Interviewer: What chemical problem does this site on the bacterial CysO-cysteine peptidase pose for a nanobody?

Designer: Its helices and strands place hydrophobic side chains beside charged ones, many of them acidic. A binder has to cover the greasy parts while leaving polar groups either a partner or access to water.

Interviewer: Here is the target: MLTIRADLVEAMVAHARADHPDEACGVLAGPEGSDRPERYIPMVNAERSPTFYRFDSGEQLKVWRAMEDADEAPVVIYHSHTGTEAYPSRTDIALASEPDAHYVLISTRDPDEHEIRSYRIADGVVTEEPVTIVEQY

And the starting nanobody: QLQLVESGGGLVQAGGSMRLSCAASGTLNILTIGWHRQAPGKQRELVAKIFGDVPRYDDSVKGRFTISRDNTKNTVYLQMNSLKVEDTAVYYCAAIVFNRTYREYWGQGTQVTVSS

Folding the sequences together gives this model.
Amino acid sequence: MLTIRADLVEAMVAHARADHPDEACGVLAGPEGSDRPERYIPMVNAERSPTFYRFDSGEQLKVWRAMEDADEAPVVIYHSHTGTEAYPSRTDIALASEPDAHYVLISTRDPDEHEIRSYRIADGVVTEEPVTIVEQY
Amino acid sequence: QLQLVESGGGLVQAGGSMRLSCAASGTLNILTIGWHRQAPGKQRELVAKIFGDVPRYDDSVKGRFTISRDNTKNTVYLQMNSLKVEDTAVYYCAAIVFNRTYREYWGQGTQVTVSS
């Protein structure tokens, strides 16, 4: 189960809306060992594409180093789909490298209703989990 | 679908009080509900909201405004005391619904005018 603050969900949705029709992506950092995301880190989609996302290698290195230096981990890794449902593509599954992260998908295919789903992705296996939105932890 | 209907707006003197009501009808999966306001030439801003039973307030209204919810009627109230001219705005009821989909609903707005 992913428990997540409403302000973080709002930030991810705003980013996904702003980047539509290109896929948005980013990270929510939290204290190492915590399952609670705390800090919103929007990132540039290096592909600038409506059908694929990739973190810029330099930005990704900088962000991961900053998290490590602050005793943080990537609790949520999110991206948007602009023309399909909120389910990870075959490519998304193959490239998932953070088995302890929550992989959050946001679909912007409907401009008024945004599917938000969370998955665990480990060893190519996708498991959907419930999302619970809270005001505070 | 969710409908939000505001009532209670109007004219009031500075220092006075006013109570706004927002009746919600439709789905029961309301995550948050509350009030935003928009003064002429300004962006819409949050005034107060309730998440479950937990109220939150913009700093500009703390101590003067009270938000409350009647869970049996799906009605939200904004009690506005010690009103100031700068509180003059259109007040909108807004709700977020989440059940695997995230959606925002807005009322039509009600005018609040505070005269000096």

Numbering is sequential along each chain, with no antibody scheme. How do they meet?

Designer: Every structure and effect here is computed, and none is confirmed by experiment. In the binder's CDR3, F98 and Y102 cover hydrophobic residues, while R100 and Y102 hydrogen-bond, backbone to backbone, with target I116 and H114. Binder L31 and F51 lie against target I133. Binder R56, R100, R103 and E104 form salt bridges with target E135, E128, E113 and R17, respectively.

Interviewer: What does L31->P/K49->N do, in CDR1 and CDR2?

Designer: The modelled interface deteriorates, so the start remains the working design. L31 originally touches target I133, and K49 has no consistent partner. The variant cannot be placed reliably. Proline may distort CDR1, but either mutation could be responsible.

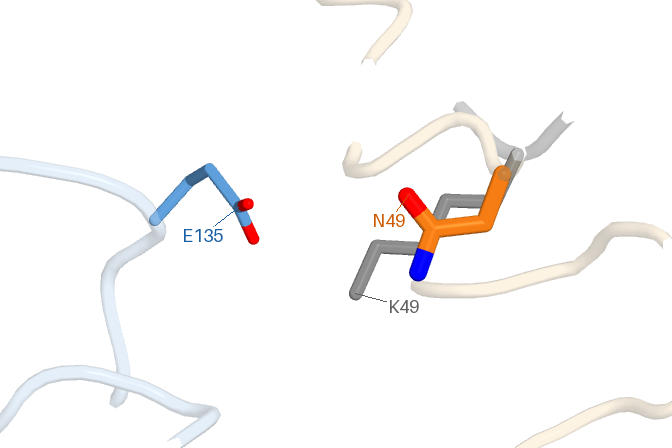
K49->N near target E135, with the old side chain gray, the new one orange and target residues blue. Throughout, dashed lines are the polar contacts of just the one model drawn; the text counts only contacts that most of the models share.

Interviewer: And F51->L/G52->D, both in CDR2?

Designer: Predicted affinity rises, and this becomes the working design. Leucine keeps phenylalanine's contacts with target V134 and E135 but gives up A6 and I133. D52 grazes target V134 and E135, where glycine has no steady contact, and binder V54 now reaches E135 too. The loop may settle better along this strand, though neither mutation can take sole credit.

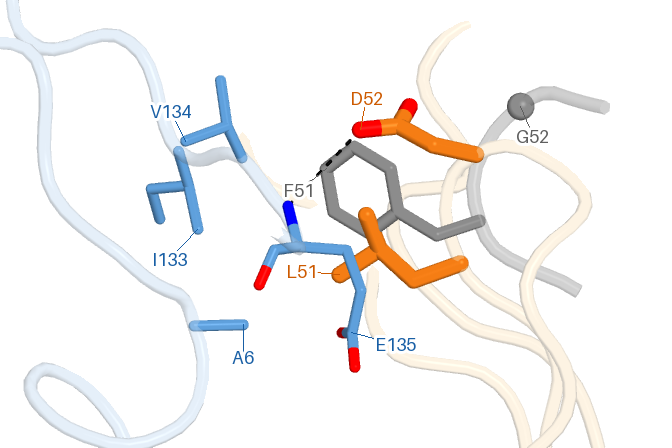
F51->L/G52->D with target A6, I133, V134 and E135.

Interviewer: How does R100->T/Y102->L fare in CDR3?

Designer: It is a poorer predicted binder. Both backbone hydrogen bonds survive, and threonine removes a positive charge near target R117. However, leucine retains tyrosine's packing against target I116 without reaching V9 and V13 on the helix, and binder E104 loses its salt bridge to target R17. I suspect the ring is needed to span strand and helix.

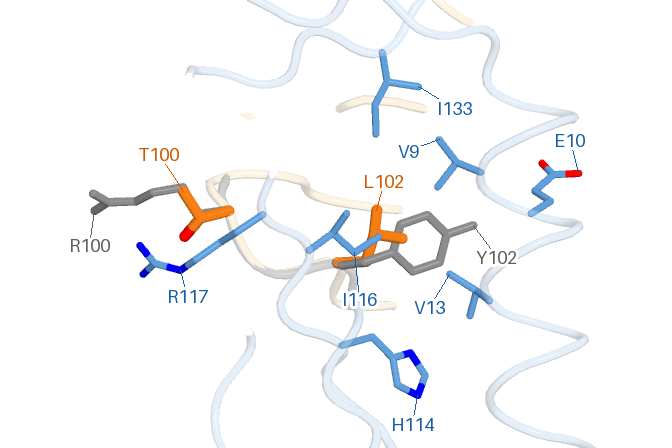
R100->T/Y102->L with target V9, V13, H114, I116 and R117.

Interviewer: What about K49->Y/R103->Y?

Designer: Predicted affinity falls sharply. In the working design, K49 pairs with target E10, and R103 lies against the acidic target loop at D112 and E113. Tyrosines remove both positive charges, a plausible cost, but the variant's placement is too uncertain to show new contacts.

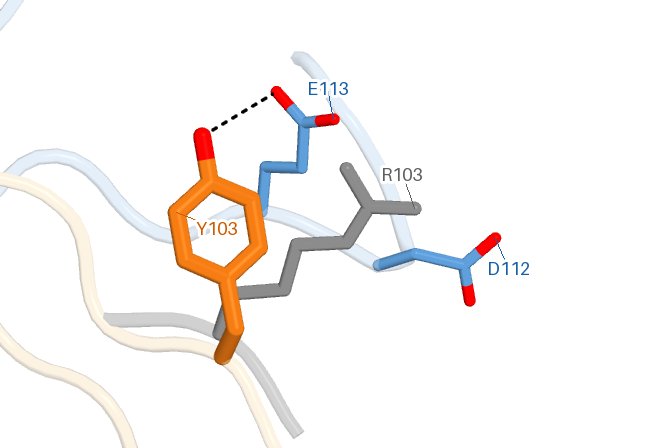
R103->Y beside target D112 and E113.

Interviewer: What comes of D52->Y/R100->W?

Designer: The predicted effect is strongly negative, with no dependable binding arrangement. Beforehand, D52 only brushes target V134 and E135, and R100 bonds to target I116 through its backbone. Large rings may be hard to accommodate at one or both positions.

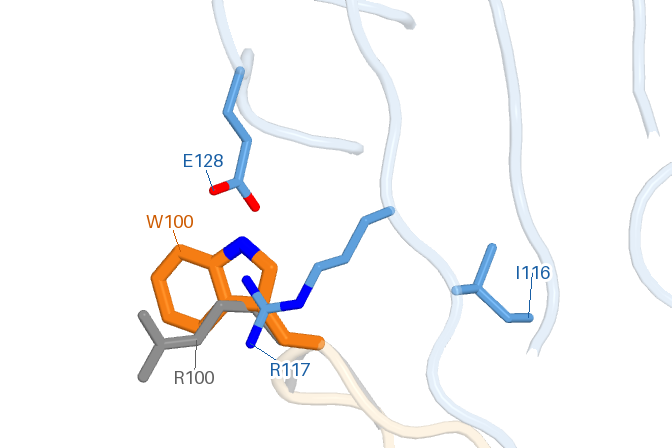
R100->W with target I116, R117 and E128.

Interviewer: And R56->K/R100->M?

Designer: That is expected to be a weaker binder. M100 keeps the backbone bond to target I116. R56 both packs against target E135 and forms a salt bridge with it, whereas lysine hardly reaches it here. That loss is the likelier cause, and it shows that keeping a charge need not keep its interaction.

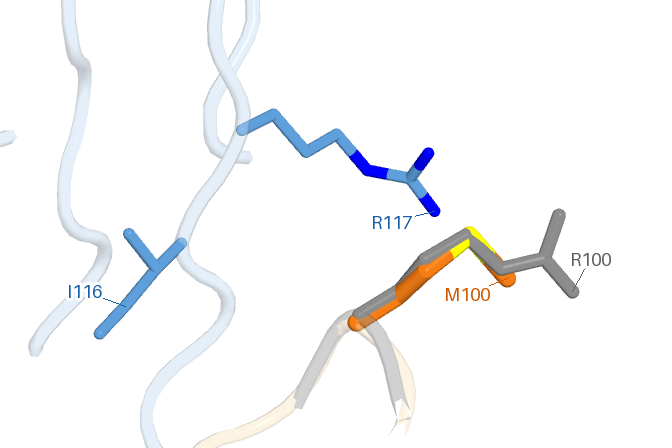
R100->M beside target I116 and R117.

Interviewer: Where does V54->N/R100->V lead?

Designer: To a poorer predicted binder. N54 still lies against target E135, and V100 keeps the backbone bond to target I116 while replacing a like-charge approach to R117 with packing. These contacts do not explain the decline.

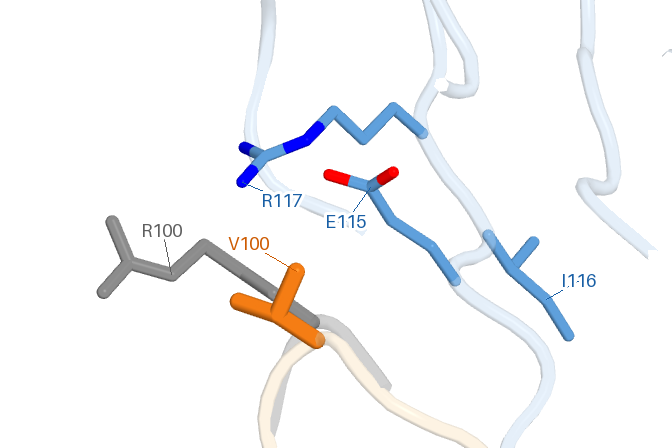
R100->V with target E115, I116 and R117.

Interviewer: What happens with D52->V/R103->K?

Designer: The modelled interface deteriorates badly, leaving no trustworthy pose. Valine puts a branched hydrophobe where aspartate skims target V134 and E135. Lysine keeps the charge suited to target D112 and E113, but lacks arginine's broad, flat end. Either change might unsettle its loop.

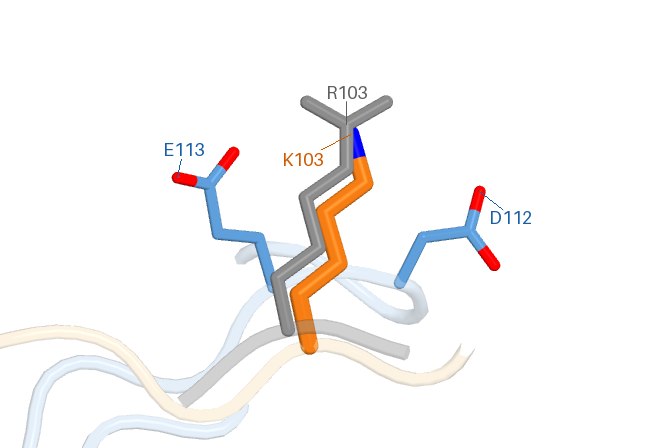
R103->K beside target D112 and E113.

Interviewer: How about L51->Y/R103->Y?

Designer: It is expected to be a much weaker binder, and its contacts cannot be assigned. Tyrosine may crowd the spot where L51 meets target V134 and E135. R103->Y again removes a positive charge from the acidic target loop, although it never appears alone.

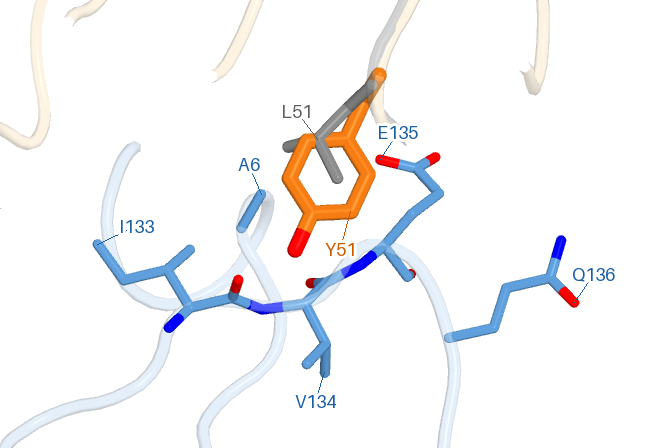
L51->Y, laid onto the earlier design's pose, with target A6, I133, V134, E135 and Q136.

Interviewer: And R100->L/R103->E?

Designer: Predicted affinity falls steeply, again without a reliable pose. R100 bonds to target I116 through its backbone, which leucine could in principle preserve. Glutamate at 103, however, would bring a negative charge toward target D112 and E113, so repulsion is a reasonable inference.

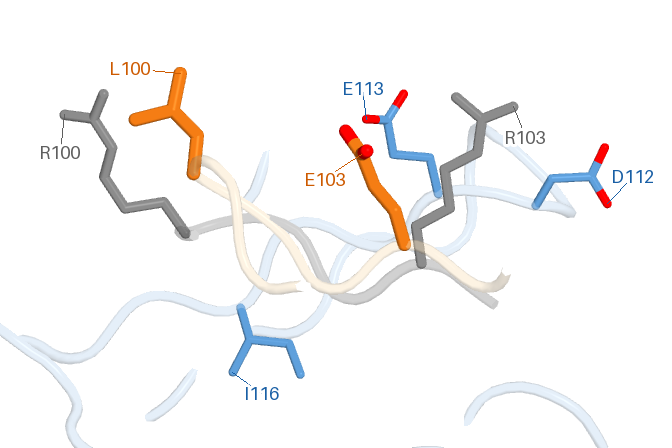
R100->L/R103->E, overlaid on the earlier design's pose, with target D112, E113 and I116.

Interviewer: What does V54->I/R100->G give?

Designer: A better predicted binder, and both mutations join the working design. The larger I54 keeps the contact with target E135 and extends to Q136. Glycine preserves the backbone bond to target I116 while removing the charge near R117. Threonine, methionine and valine also remove that charge, in variants that fare worse, so charge relief is no guarantee. The gain could come from glycine's flexibility, isoleucine's reach or both.

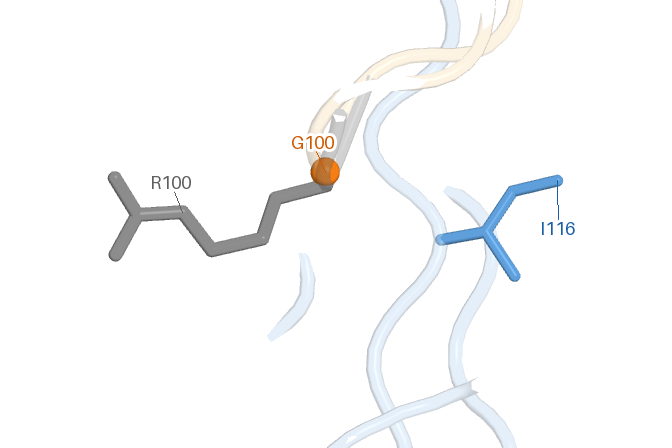
R100->G beside target I116.

Interviewer: How does L51->F/I54->R compare?

Designer: Its predicted effect is large and negative. Phenylalanine touches target V134 and E135 just as leucine does, but R54 loses target Q136 and only grazes E135. Arginine gains no salt bridge despite the nearby acid, so the lost isoleucine packing seems the main cost.

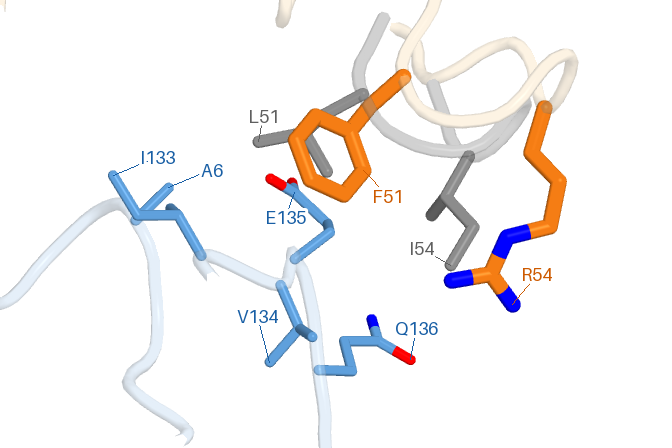
L51->F/I54->R with target A6, I133, V134, E135 and Q136.

Interviewer: And I54->L/R56->E?

Designer: The modelled interface deteriorates markedly. L54 retains the contacts with target E135 and Q136, and binder Y102 even adds packing against target H114. But E56 replaces the salt bridge to target E135 with acid facing acid, which probably dominates.

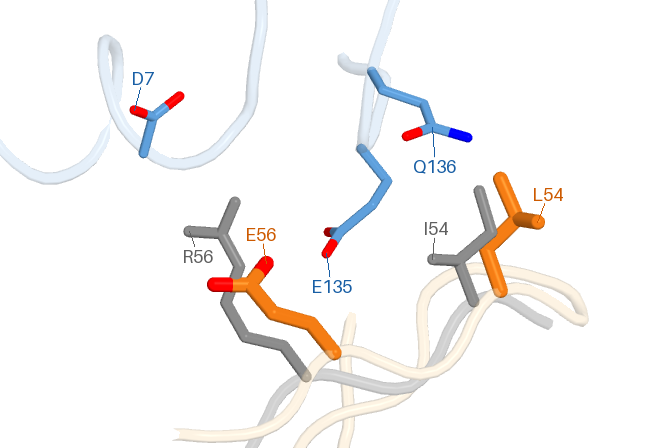
I54->L/R56->E with target D7, E135 and Q136.

Interviewer: In CDR1, what follows from L28->A/L31->N?

Designer: Predicted affinity falls. Position 28 has no stable target contact with either side chain. L31 rests against target I133, which asparagine scarcely touches. A polar amide is probably a poor partner for that hydrocarbon, though A28 could also alter the loop's shape.

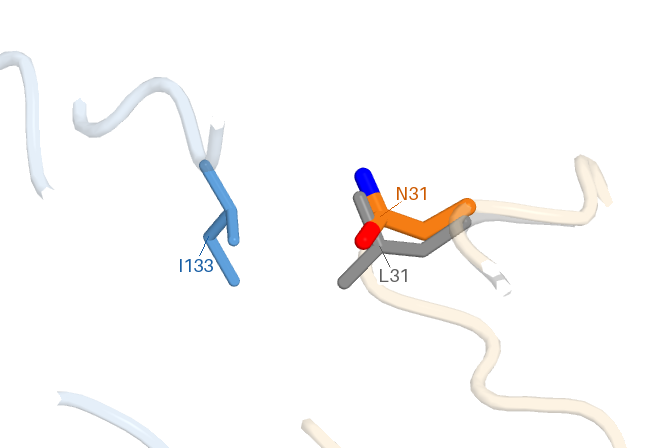
L31->N beside target I133.

Interviewer: In CDR3, what about V97->T/T101->I?

Designer: The modelled interface improves, and the working design takes both mutations. Position 97 makes no steady contact before or after. At 101, packing shifts from target E115 to E113. Isoleucine may fit against that glutamate's carbon chain, or T97 may help indirectly; the contacts do not settle it.

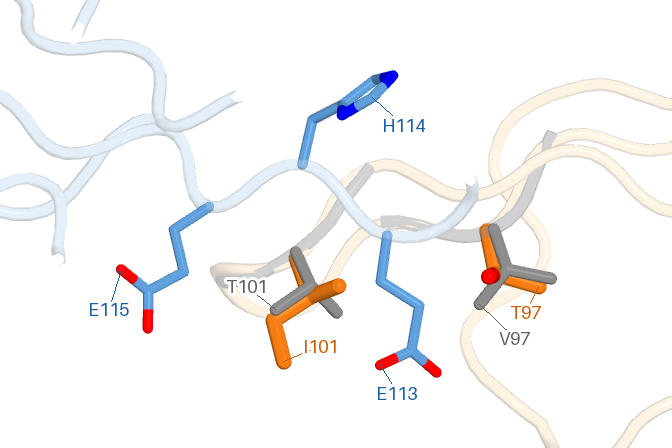
V97->T/T101->I with target E113, H114 and E115.

Interviewer: What is the effect of L28->A/L51->M?

Designer: Predicted affinity is about unchanged, so the working design stays. A28 still has no regular partner. Methionine adds target A6 and I133 to leucine's contacts with V134 and E135. Wider contact brings no net gain, unless A28 is masking one.

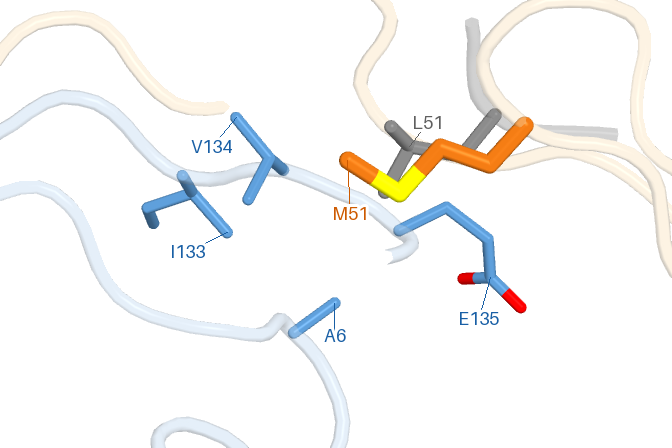
L51->M with target A6, I133, V134 and E135.

Interviewer: And R56->Y/F98->L?

Designer: This is a far poorer predicted binder, with no credible placement. Tyrosine cannot reproduce R56's salt bridge to target E135, and leucine offers less surface than F98 for target I116, V131 and I133. Both losses may matter, but they cannot be separated.

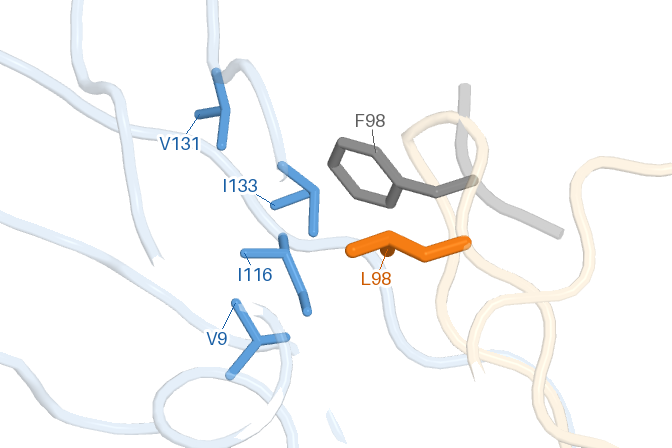
F98->L with target V9, I116, V131 and I133.

Interviewer: How does D52->E/R56->K turn out?

Designer: The predicted effect is negative. This time lysine keeps both the packing and the salt bridge with target E135. In the working design, D52 now hydrogen-bonds to the backbone of target E135, whereas the longer glutamate rests against V134 instead. That suggests aspartate's length matters, though lysine may contribute.

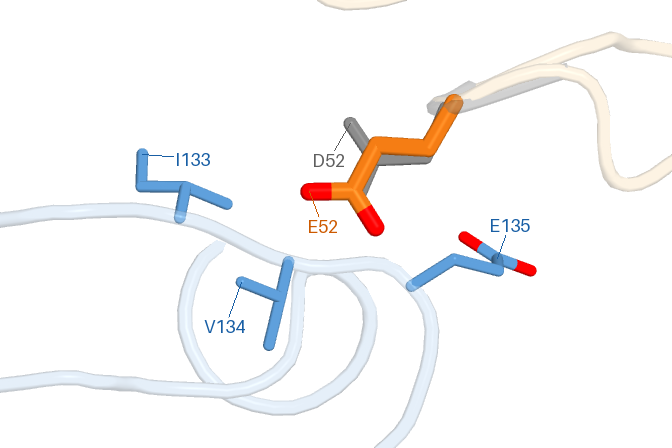
D52->E with target I133, V134 and E135.

Interviewer: Which design comes out best overall?

Designer: The one carrying F51->L/G52->D/V54->I/V97->T/R100->G/T101->I: QLQLVESGGGLVQAGGSMRLSCAASGTLNILTIGWHRQAPGKQRELVAKILDDIPRYDDSVKGRFTISRDNTKNTVYLQMNSLKVEDTAVYYCAAITFNGIYREYWGQGTQVTVSS

It is expected to be a much stronger binder than the start, and its interface is predicted with confidence.

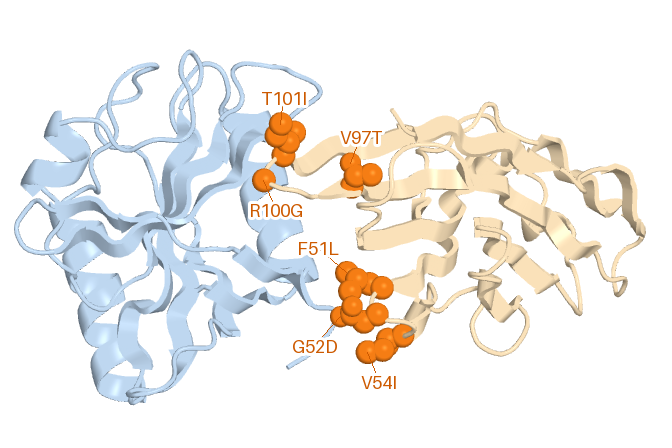
The whole final complex, with the target pale blue, the binder pale orange and side chains that differ from the start as orange spheres.

Interviewer: So what does this target want from a binder?

Designer: The predictions favor a CDR3 whose backbone, at 100 and 102, pairs with target I116 and H114. Glycine suffices at 100, while aromatic F98 and Y102, helped by L31, cover the hydrophobic target patch of V9, V13, I116, V131 and I133. Binder I101 lies against target E113. Along target V134 to Q136, they favor leucine or methionine at binder position 51, a short hydrogen-bonding aspartate at 52 and a branched hydrophobe at 54. Complementary charges complete the interface: binder K49, R56, R103 and E104 face target E10, E135, E113 and R17.

Because the mutations come in pairs, advice on single positions is inferred. With that limit, the predictions argue against replacing the arginines at 56 and 103, especially with acids, against shrinking the aromatics at 98 and 102, and against polar side chains at 31 and 54.